Single substitutions in a minibinder against a Wzt C-terminal domain-containing protein

The target was a Wzt C-terminal domain-containing protein from Planctomycetota, and the sequence used may represent just one of its domains. The site lay mainly along two of its β-strands. All structures and binding effects described here were computed, and none was measured.

Target sequence: MDVTENNDNADNVTQKPTPTVLSINICDNIIRDEITKKVSLIGLFSAIRANNFPCTHPLLHVHVALTNGHGKYQTDIRFLNLADDKPIAGMRGPLLFQNPLQVVELNVCWQQLRFEKPGEYVVQVICDGVPIGERKFIVIGPQQDMPPTSGTDAK

Starting binder, 94 residues: GLRPIAWALDGGRPVLASIDGTDPDDLDDDDNLVAAIVLTRDGDRLIATIRVYLDDDLDEDNAFVYTAVIESEDEIEDAVEEALERYRERRRRR

Predicted complex (target, then binder):
């Protein structure tokens, strides 16, 4: 029964590289031009303001562009509340790169996405179980402590 | 092959999920099916309401609906596969 490996080391075990995230964007709408087939992201935002909680956001699009992939990956997009790391929504799907120079785009839209609390949230992109990129956004309440007026840039 | 599966917890509703650049040679007979999942918390468990419909049929209210009890979002993929099998069985009997 023993087995296995003894040693290994010939070379290191070859690892399939992960793709590179070129962009993650959150917006009101995505429009594809019927003639040029180019995509426009309309109404990019990084904050949602609500007077009452739980709140719902009527329409939210996520657009992700990836490159440097080698073959097939199981790809996930996860929305997480950073306070408790609990996911509130997600997408999973197959991703195929025909060659490493190809740029592949993922698009997902949610209606009435529900946010239980104000605070920091993140959209996370995962390939084959490995987180490869993320984009933070903030949900701001009517009386919550907001970032200083010098902007939301928290570095 | 695999197809996009989108989900939302506590009443959010995924509407559209797509991956551009998918190789059409990876599609099987049922790859035109879409599964949209709404998760509702029920105590310590989640109730997954899975709607299966054709990707060119925009009427989600006429979709095949399958309900499963799961413990976390990690079980969504298995629940979707069960829903698809039940859809395929229903389609074959008709």
């Amino acid at each position: 029964m023993d087995v296995t490996e003894n040693n290994d080391n010939a070379d290191n075990v070859t690892q399939k590289p992960t793709p590179t995230v070129l962009s993650i964007n959150i917006c009101d709408n995505i429009i594809r031009d019927e003639i040029t087939k180019k995509v426009s992201l309309i109404g990019l935002f990084s904050a949602i303001r609500a007077n009452n909680f739980p709140c719902t956001h009527p329409l939210l699009h996520v657009h992700v562009a990836l490159t440097n992939g080698h073959g097939k990956y199981q790809t996930d997009i996860r929305f997480l509340n950073l306070a408790d790391d609990k996911p509130i929504a997600g997408m999973r799907g197959p991703l195929l790169f025909q060659n490493p120079l190809q740029v592949v785009e993922l698009n997902v839209c949610w209606q009435q996405l529900r946010f239980e609390k104000p605070g920091e949230y993140v959209v996370q992109v995962i390939c084959d179980g490995v987180p490869i990129g993320e984009r933070k956004f903030i949900v701001i309440g009517p009386q919550q402590d907001m970032p200083p007026t010098s902007g939301t840039d928290a570095k | 092959g695999l197809r996009p599966i989108a989900w939302a917890l506590d009443g959010g509703r995924p509407v559209l999920a797509s991956i551009d650049g998918t190789d059409p040679d990876d599609l099987d007979d049922d790859d035109n099916l879409v599964a949209a999942i709404v998760l509702t918390r029920d105590g310590d468990r989640l109730i997954a309401t899975i709607r299966v419909y054709l990707d060119d049929d925009l009427d989600e209210d006429n979709a095949f609906v399958y309900t499963a009890v799961i413990e976390s979002e990690d079980e969504i993929e298995d629940a979707v596969e069960e829903a698809l099998e039940r859809y395929r069985e229903r389609r074959r009997r008709r």

In the starting model, the binder's first strand made backbone hydrogen bonds along the target segment I88 to R92, and its second strand did so along target E105 to Q111. A binder helix added salt bridges, from E73 to target R78 and from E77 to target R92. Each step introduced one substitution into the reference, meaning the best design up to that point, and was judged against it.

Step 1. Following substitution of W to L at position 7, predicted affinity fell sharply relative to the reference. Binder W7, in the first strand, had lain against target P87, I88, A89 and G90, pairing with the backbone of G90 and hydrogen bonding to W110. The variant could not be placed reliably on the target. Leucine is also hydrophobic, so the broad, flat indole ring was probably what suited this stretch of mostly small side chains.

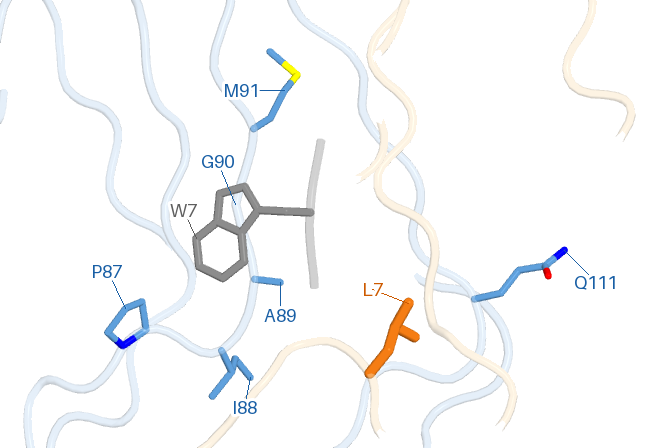
W to L at position 7, overlaid on the reference pose near target P87 to M91 and Q111, with the old side chain gray, the new one orange and target residues blue. Throughout, dashed lines are the polar contacts of just the one model drawn; the text counts only contacts that most of the models share.

Step 2. The variant with L to M at position 2 was predicted to associate with the target about as readily as the reference. This loop residue only grazed target P94, and methionine grazed Q74 as well. Elsewhere, binder D20 came against target E105 and binder E73 lost its salt bridge to R78. An exchange of similar side chains at the rim apparently mattered little, and it was not retained.

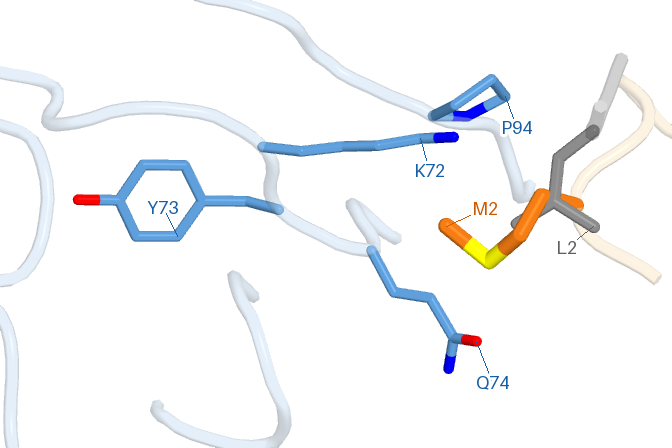
L to M at position 2, with target K72, Y73, Q74 and P94.

Step 3. The effect of L to E at position 9 was to reduce predicted binding. Binder L9, in the loop after the first strand, had both rested on target I88 and hydrogen bonded to its backbone. No dependable pose emerged with glutamate. A carboxylate is costly to strip of water and probably made a poor partner for isoleucine.

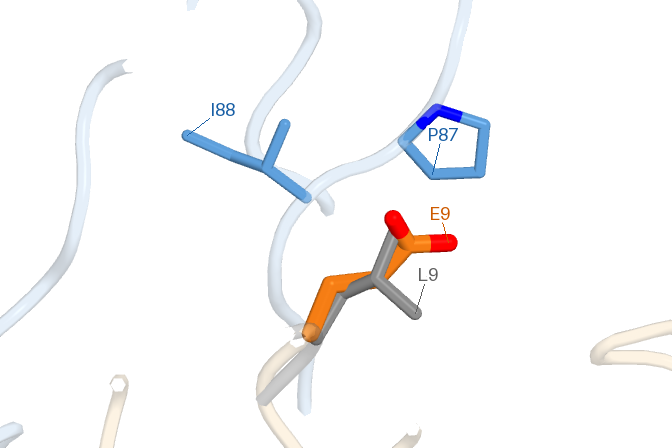
L to E at position 9, with target P87 and I88.

Step 4. Modelled affinity decreased greatly after substitution of W to D at position 7, and the binder's placement again became uncertain. Aspartate is short and charged, with little to offer the nonpolar surface from target P87 to G90. Together with step 1, this suggested that the position needed the size and shape of tryptophan as well as its hydrophobicity.

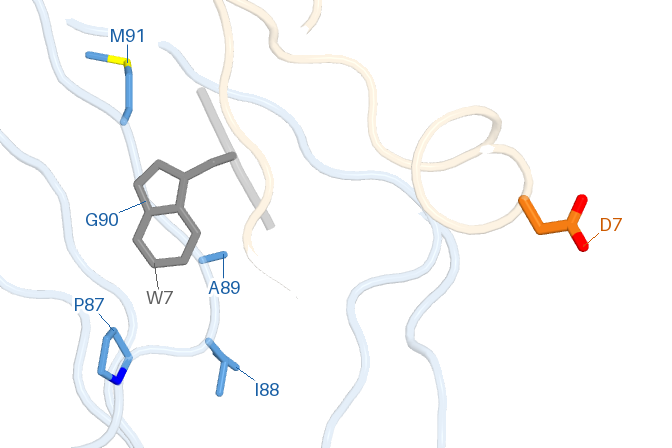
W to D at position 7, superposed on the reference pose beside target P87 to M91.

Step 5. With R to M at position 13, the binder was expected to engage the target about as well as the reference. Both residues, at the start of the second strand, made the same backbone hydrogen bond to target Q111. That bond does not involve the side chain, which may explain why the positive charge was dispensable. R13 was kept.

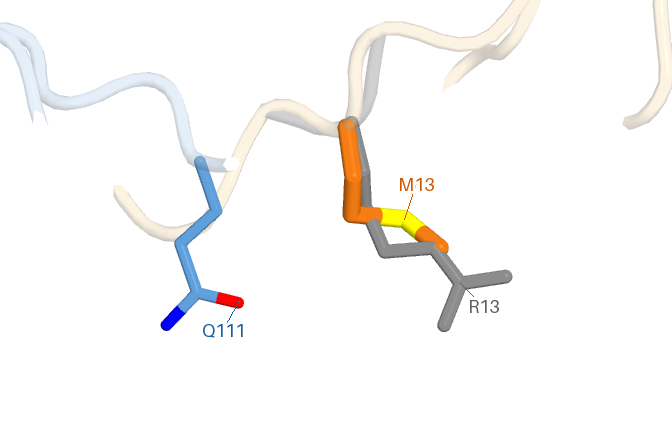
R to M at position 13, with target Q111.

Step 6. Substitution of G to W at position 11 severely reduced computed binding. Binder G11, in the loop connecting the first two strands, had only brushed target Q112, and the variant gave no trustworthy pose. The loss of so faint a contact could hardly account for this. More likely, tryptophan did not fit, or the loop needed a backbone conformation that glycine adopts most easily.

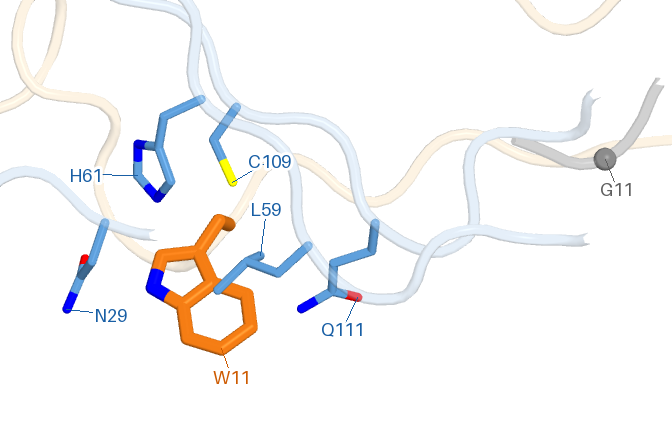
G to W at position 11, overlaid on the reference pose with target N29, L59, H61, C109 and Q111.

Step 7. Predicted affinity was essentially maintained following A to G at position 17, in the second strand. Alanine's contact with target M91 gave way to a backbone hydrogen bond with N107. Binder D10, S18 and D20 gained interactions with target R114, N107 and E105, respectively, while binder L16, I19 and E73 lost theirs with C109, G93 and R78. These shifts may have offset one another, and the methyl group seemed to contribute little. The reference was unchanged.

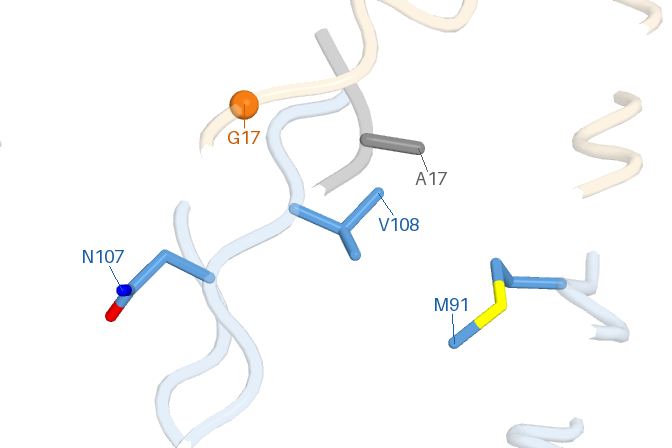
A to G at position 17, with target M91, N107 and V108.

Step 8. The variant carrying A to F at position 17 was predicted to associate more readily than the reference. Phenylalanine kept the contact with target M91 and extended to V108, so that it touched both target strands. Binder I5 also settled against target R92, and binder D10 against R114. The ring probably filled hydrophobic space that alanine and glycine both left empty. This variant became the reference.

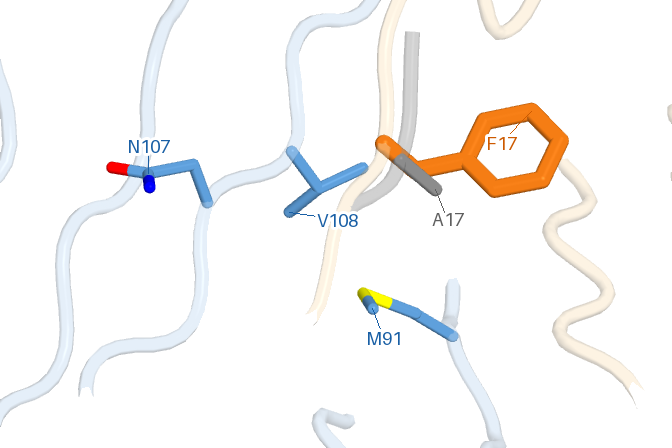
A to F at position 17, with target M91, N107 and V108.

Step 9. Introducing A to F at position 6 caused a large drop in predicted binding. Binder A6, in the first strand, had sat against target M91, and the variant could not be positioned with confidence. Since F17 already contacted the same methionine, there may have been no room for another ring.

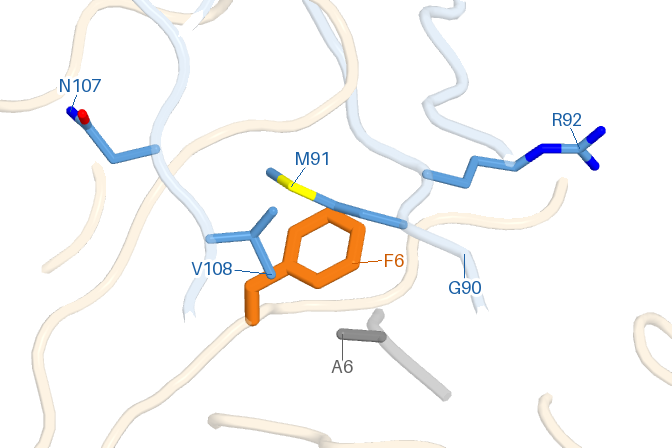
A to F at position 6, superposed on the reference pose with target G90, M91, R92, N107 and V108.

Step 10. Computed affinity increased following L to A at position 16. This second-strand residue made a backbone hydrogen bond to target C109 both before and after, so the contacts did not explain the gain. They did suggest that the leucine side chain had been unnecessary at the interface. A16 was carried forward with F17 in the new reference.

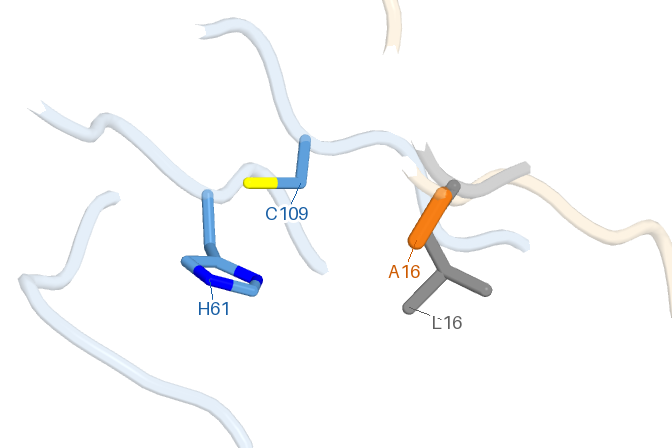
L to A at position 16, with target H61 and C109.

Step 11. The binder with V to Q at position 15 was predicted to associate far less readily than the reference. Valine had packed against target C109 and Q111. Glutamine kept the Q111 contact and the backbone bond to C109, but no longer packed against the cysteine. Binder A16 also lost its backbone bond to C109, and binder E73 left target P87. Compact, β-branched valine favors strand geometry and probably supported the pairing better than a flexible polar side chain.

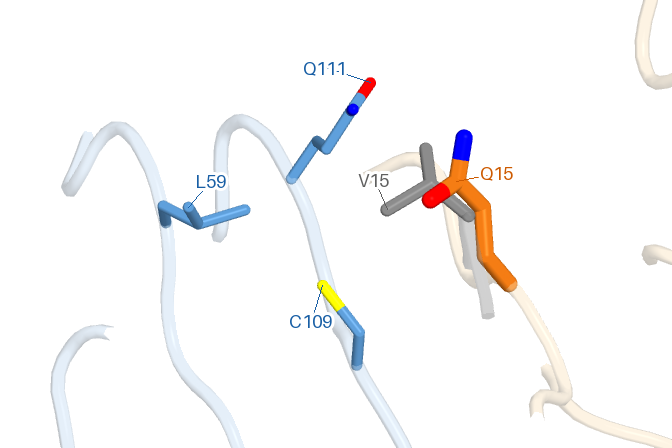
V to Q at position 15, with target L59, C109 and Q111.

Step 12. The effect of D to L at position 20 on modelled binding was a large reduction. Binder D20, just past the second strand, had lain against target E105 despite their like charges. Leucine kept the backbone bond to E105 but rested on target R32 instead, and binder I19 lost contact with target M91 and G93. Aspartate had formed a salt bridge with R32 in the starting model, so these charged surroundings may have suited it better, and its replacement may have dislodged I19.

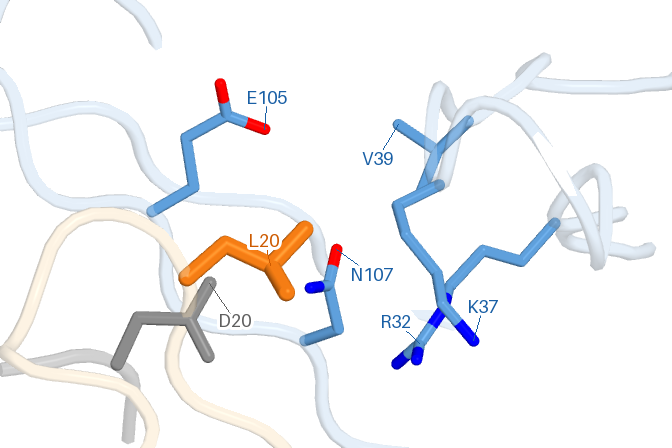
D to L at position 20, with target R32, K37, V39, E105 and N107.

Step 13. When A to F at position 6 was tested on the reference now containing A16, predicted affinity again fell steeply. This time a pose was obtained, with F6 against target M91. Binder S18, G21 and T22 gained hydrogen bonds to target R32, Q102 and L96, respectively, but binder I19 left M91 and G93, and binder D20 no longer packed against E105. The pattern was consistent with crowding around M91 that the new polar contacts could not offset.

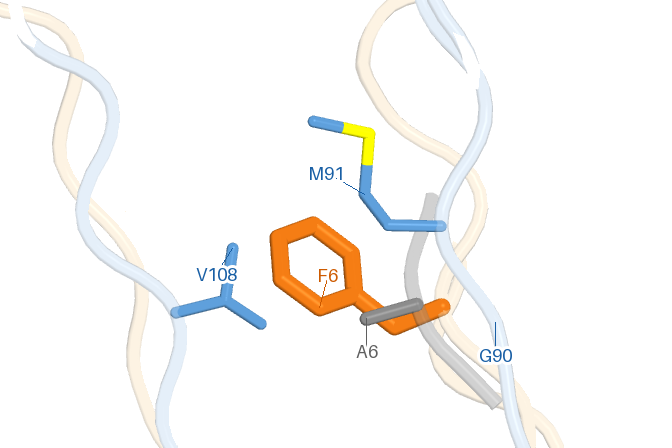
A to F at position 6, with target G90, M91 and V108.

Step 14. The variant with P to F at position 4 was expected to associate about as readily as the reference. Proline, just before the first strand, had only skimmed target R92, G93 and P94. Phenylalanine packed against M91 and G93, but binder I19 lost those same partners and binder D20 lost its packing against E105. The ring appeared to take over existing contacts without adding to them, and it was not adopted.

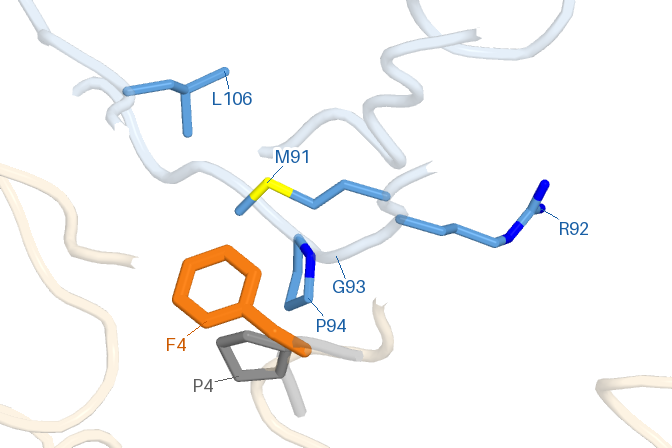
P to F at position 4, with target M91 to P94 and L106.

Step 15. Substitution of G to E at position 12 greatly reduced predicted binding. This loop glycine had been in marginal contact with target Q111, Q112 and L113. Glutamate packed against Q112, but the backbone bond from binder R13 to Q111 was lost, as was the packing of binder D20 against E105. A side chain here probably distorted the loop where it entered the second strand.

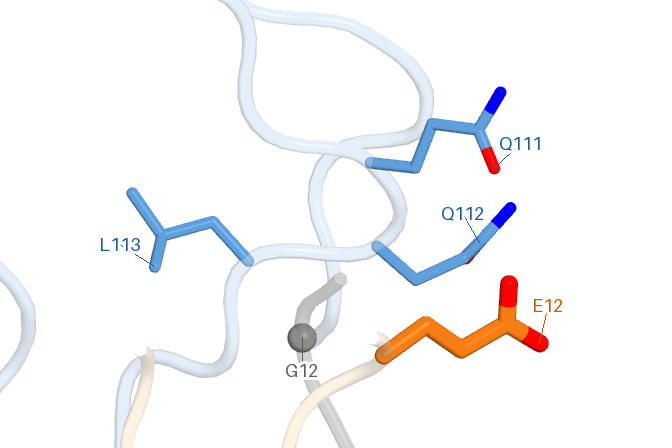
G to E at position 12, with target Q111, Q112 and L113.

Step 16. Predicted affinity rose following R to L at position 3, in the N-terminal loop. Arginine and leucine alike made only glancing contact with target R92, G93 and P94, so the contacts offered no clear cause. Removing a positive charge near target R92 was one possible reason. The variant became the reference.

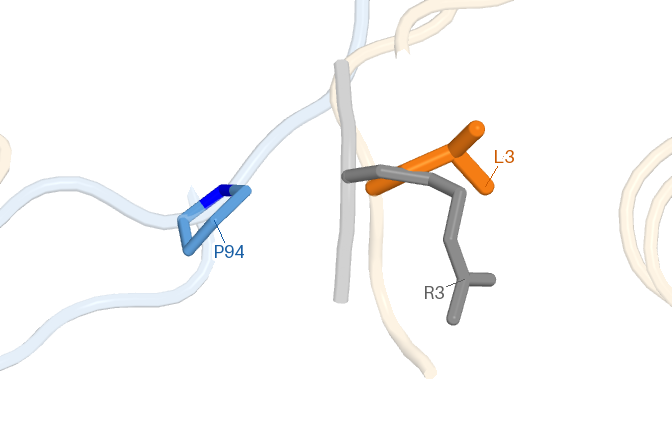
R to L at position 3, with target P94.

Step 17. On the reference containing L3, the variant with P to F at position 4 was predicted to associate less readily. Proline now packed against target P94. Phenylalanine contacted G93 and P94, and binder D20 gained a salt bridge to R32, but binder I5 lost its packing against R92 and binder I19 again left M91 and G93. As in step 14, the ring seemed to compete with I19, perhaps at greater cost now that proline was well seated. P4 was kept.

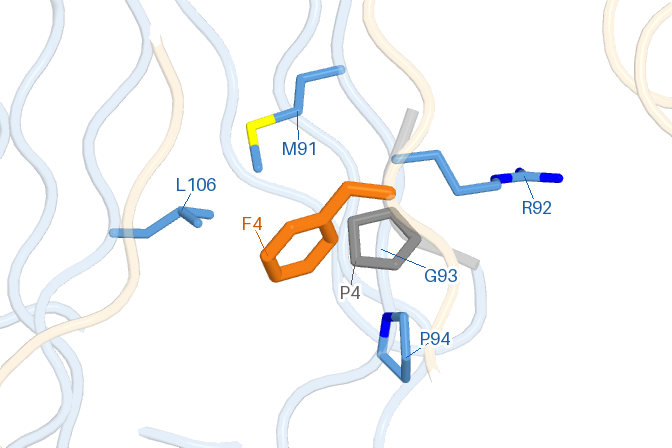
P to F at position 4 in the L3 background, with target M91 to P94 and L106.

The best design overall combined R to L at position 3, L to A at position 16 and A to F at position 17. Its predicted binding was far better than that of the starting binder, and its interface was modelled with confidence.

Final binder: GLLPIAWALDGGRPVAFSIDGTDPDDLDDDDNLVAAIVLTRDGDRLIATIRVYLDDDLDEDNAFVYTAVIESEDEIEDAVEEALERYRERRRRR

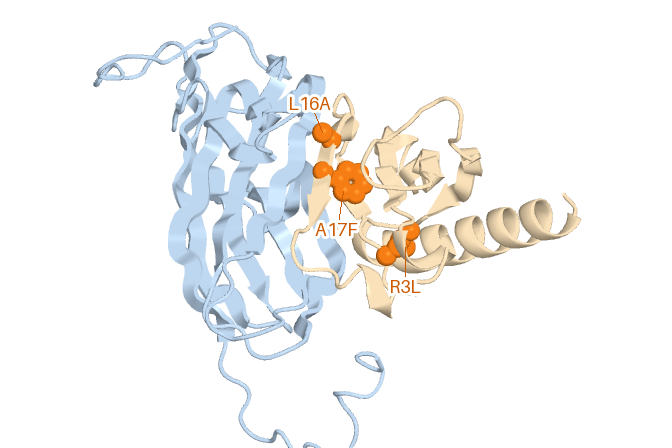
The final complex, with the target pale blue, the binder pale orange and the side chains that differ from the start as orange spheres.

The predictions favored a binder that paired its backbone with both target strands and covered their nonpolar surfaces. The preferred binder side chains were tryptophan at position 7 over target P87 to G90, nonpolar leucine at 9 against I88, compact valine at 15 against C109, and aromatic phenylalanine at 17 against M91 and V108. Binder I19, though never substituted, contacted target M91, G93, L95 and L106 in the final model, and its loss of M91 and G93 accompanied several setbacks. The models also favored alanine at binder positions 6 and 16, leucine at 3, proline at 4 and aspartate at 20, while positions 2 and 13 tolerated methionine.

The changes to avoid, on these predictions, were shrinking binder W7, making position 9 or 15 polar, replacing D20 with a hydrophobic residue, and putting bulk or charge in place of the loop glycines at 11 and 12. An added ring was favored where it appeared to fill free space, at position 17, but not at 4 or 6, where it came with the displacement of I19.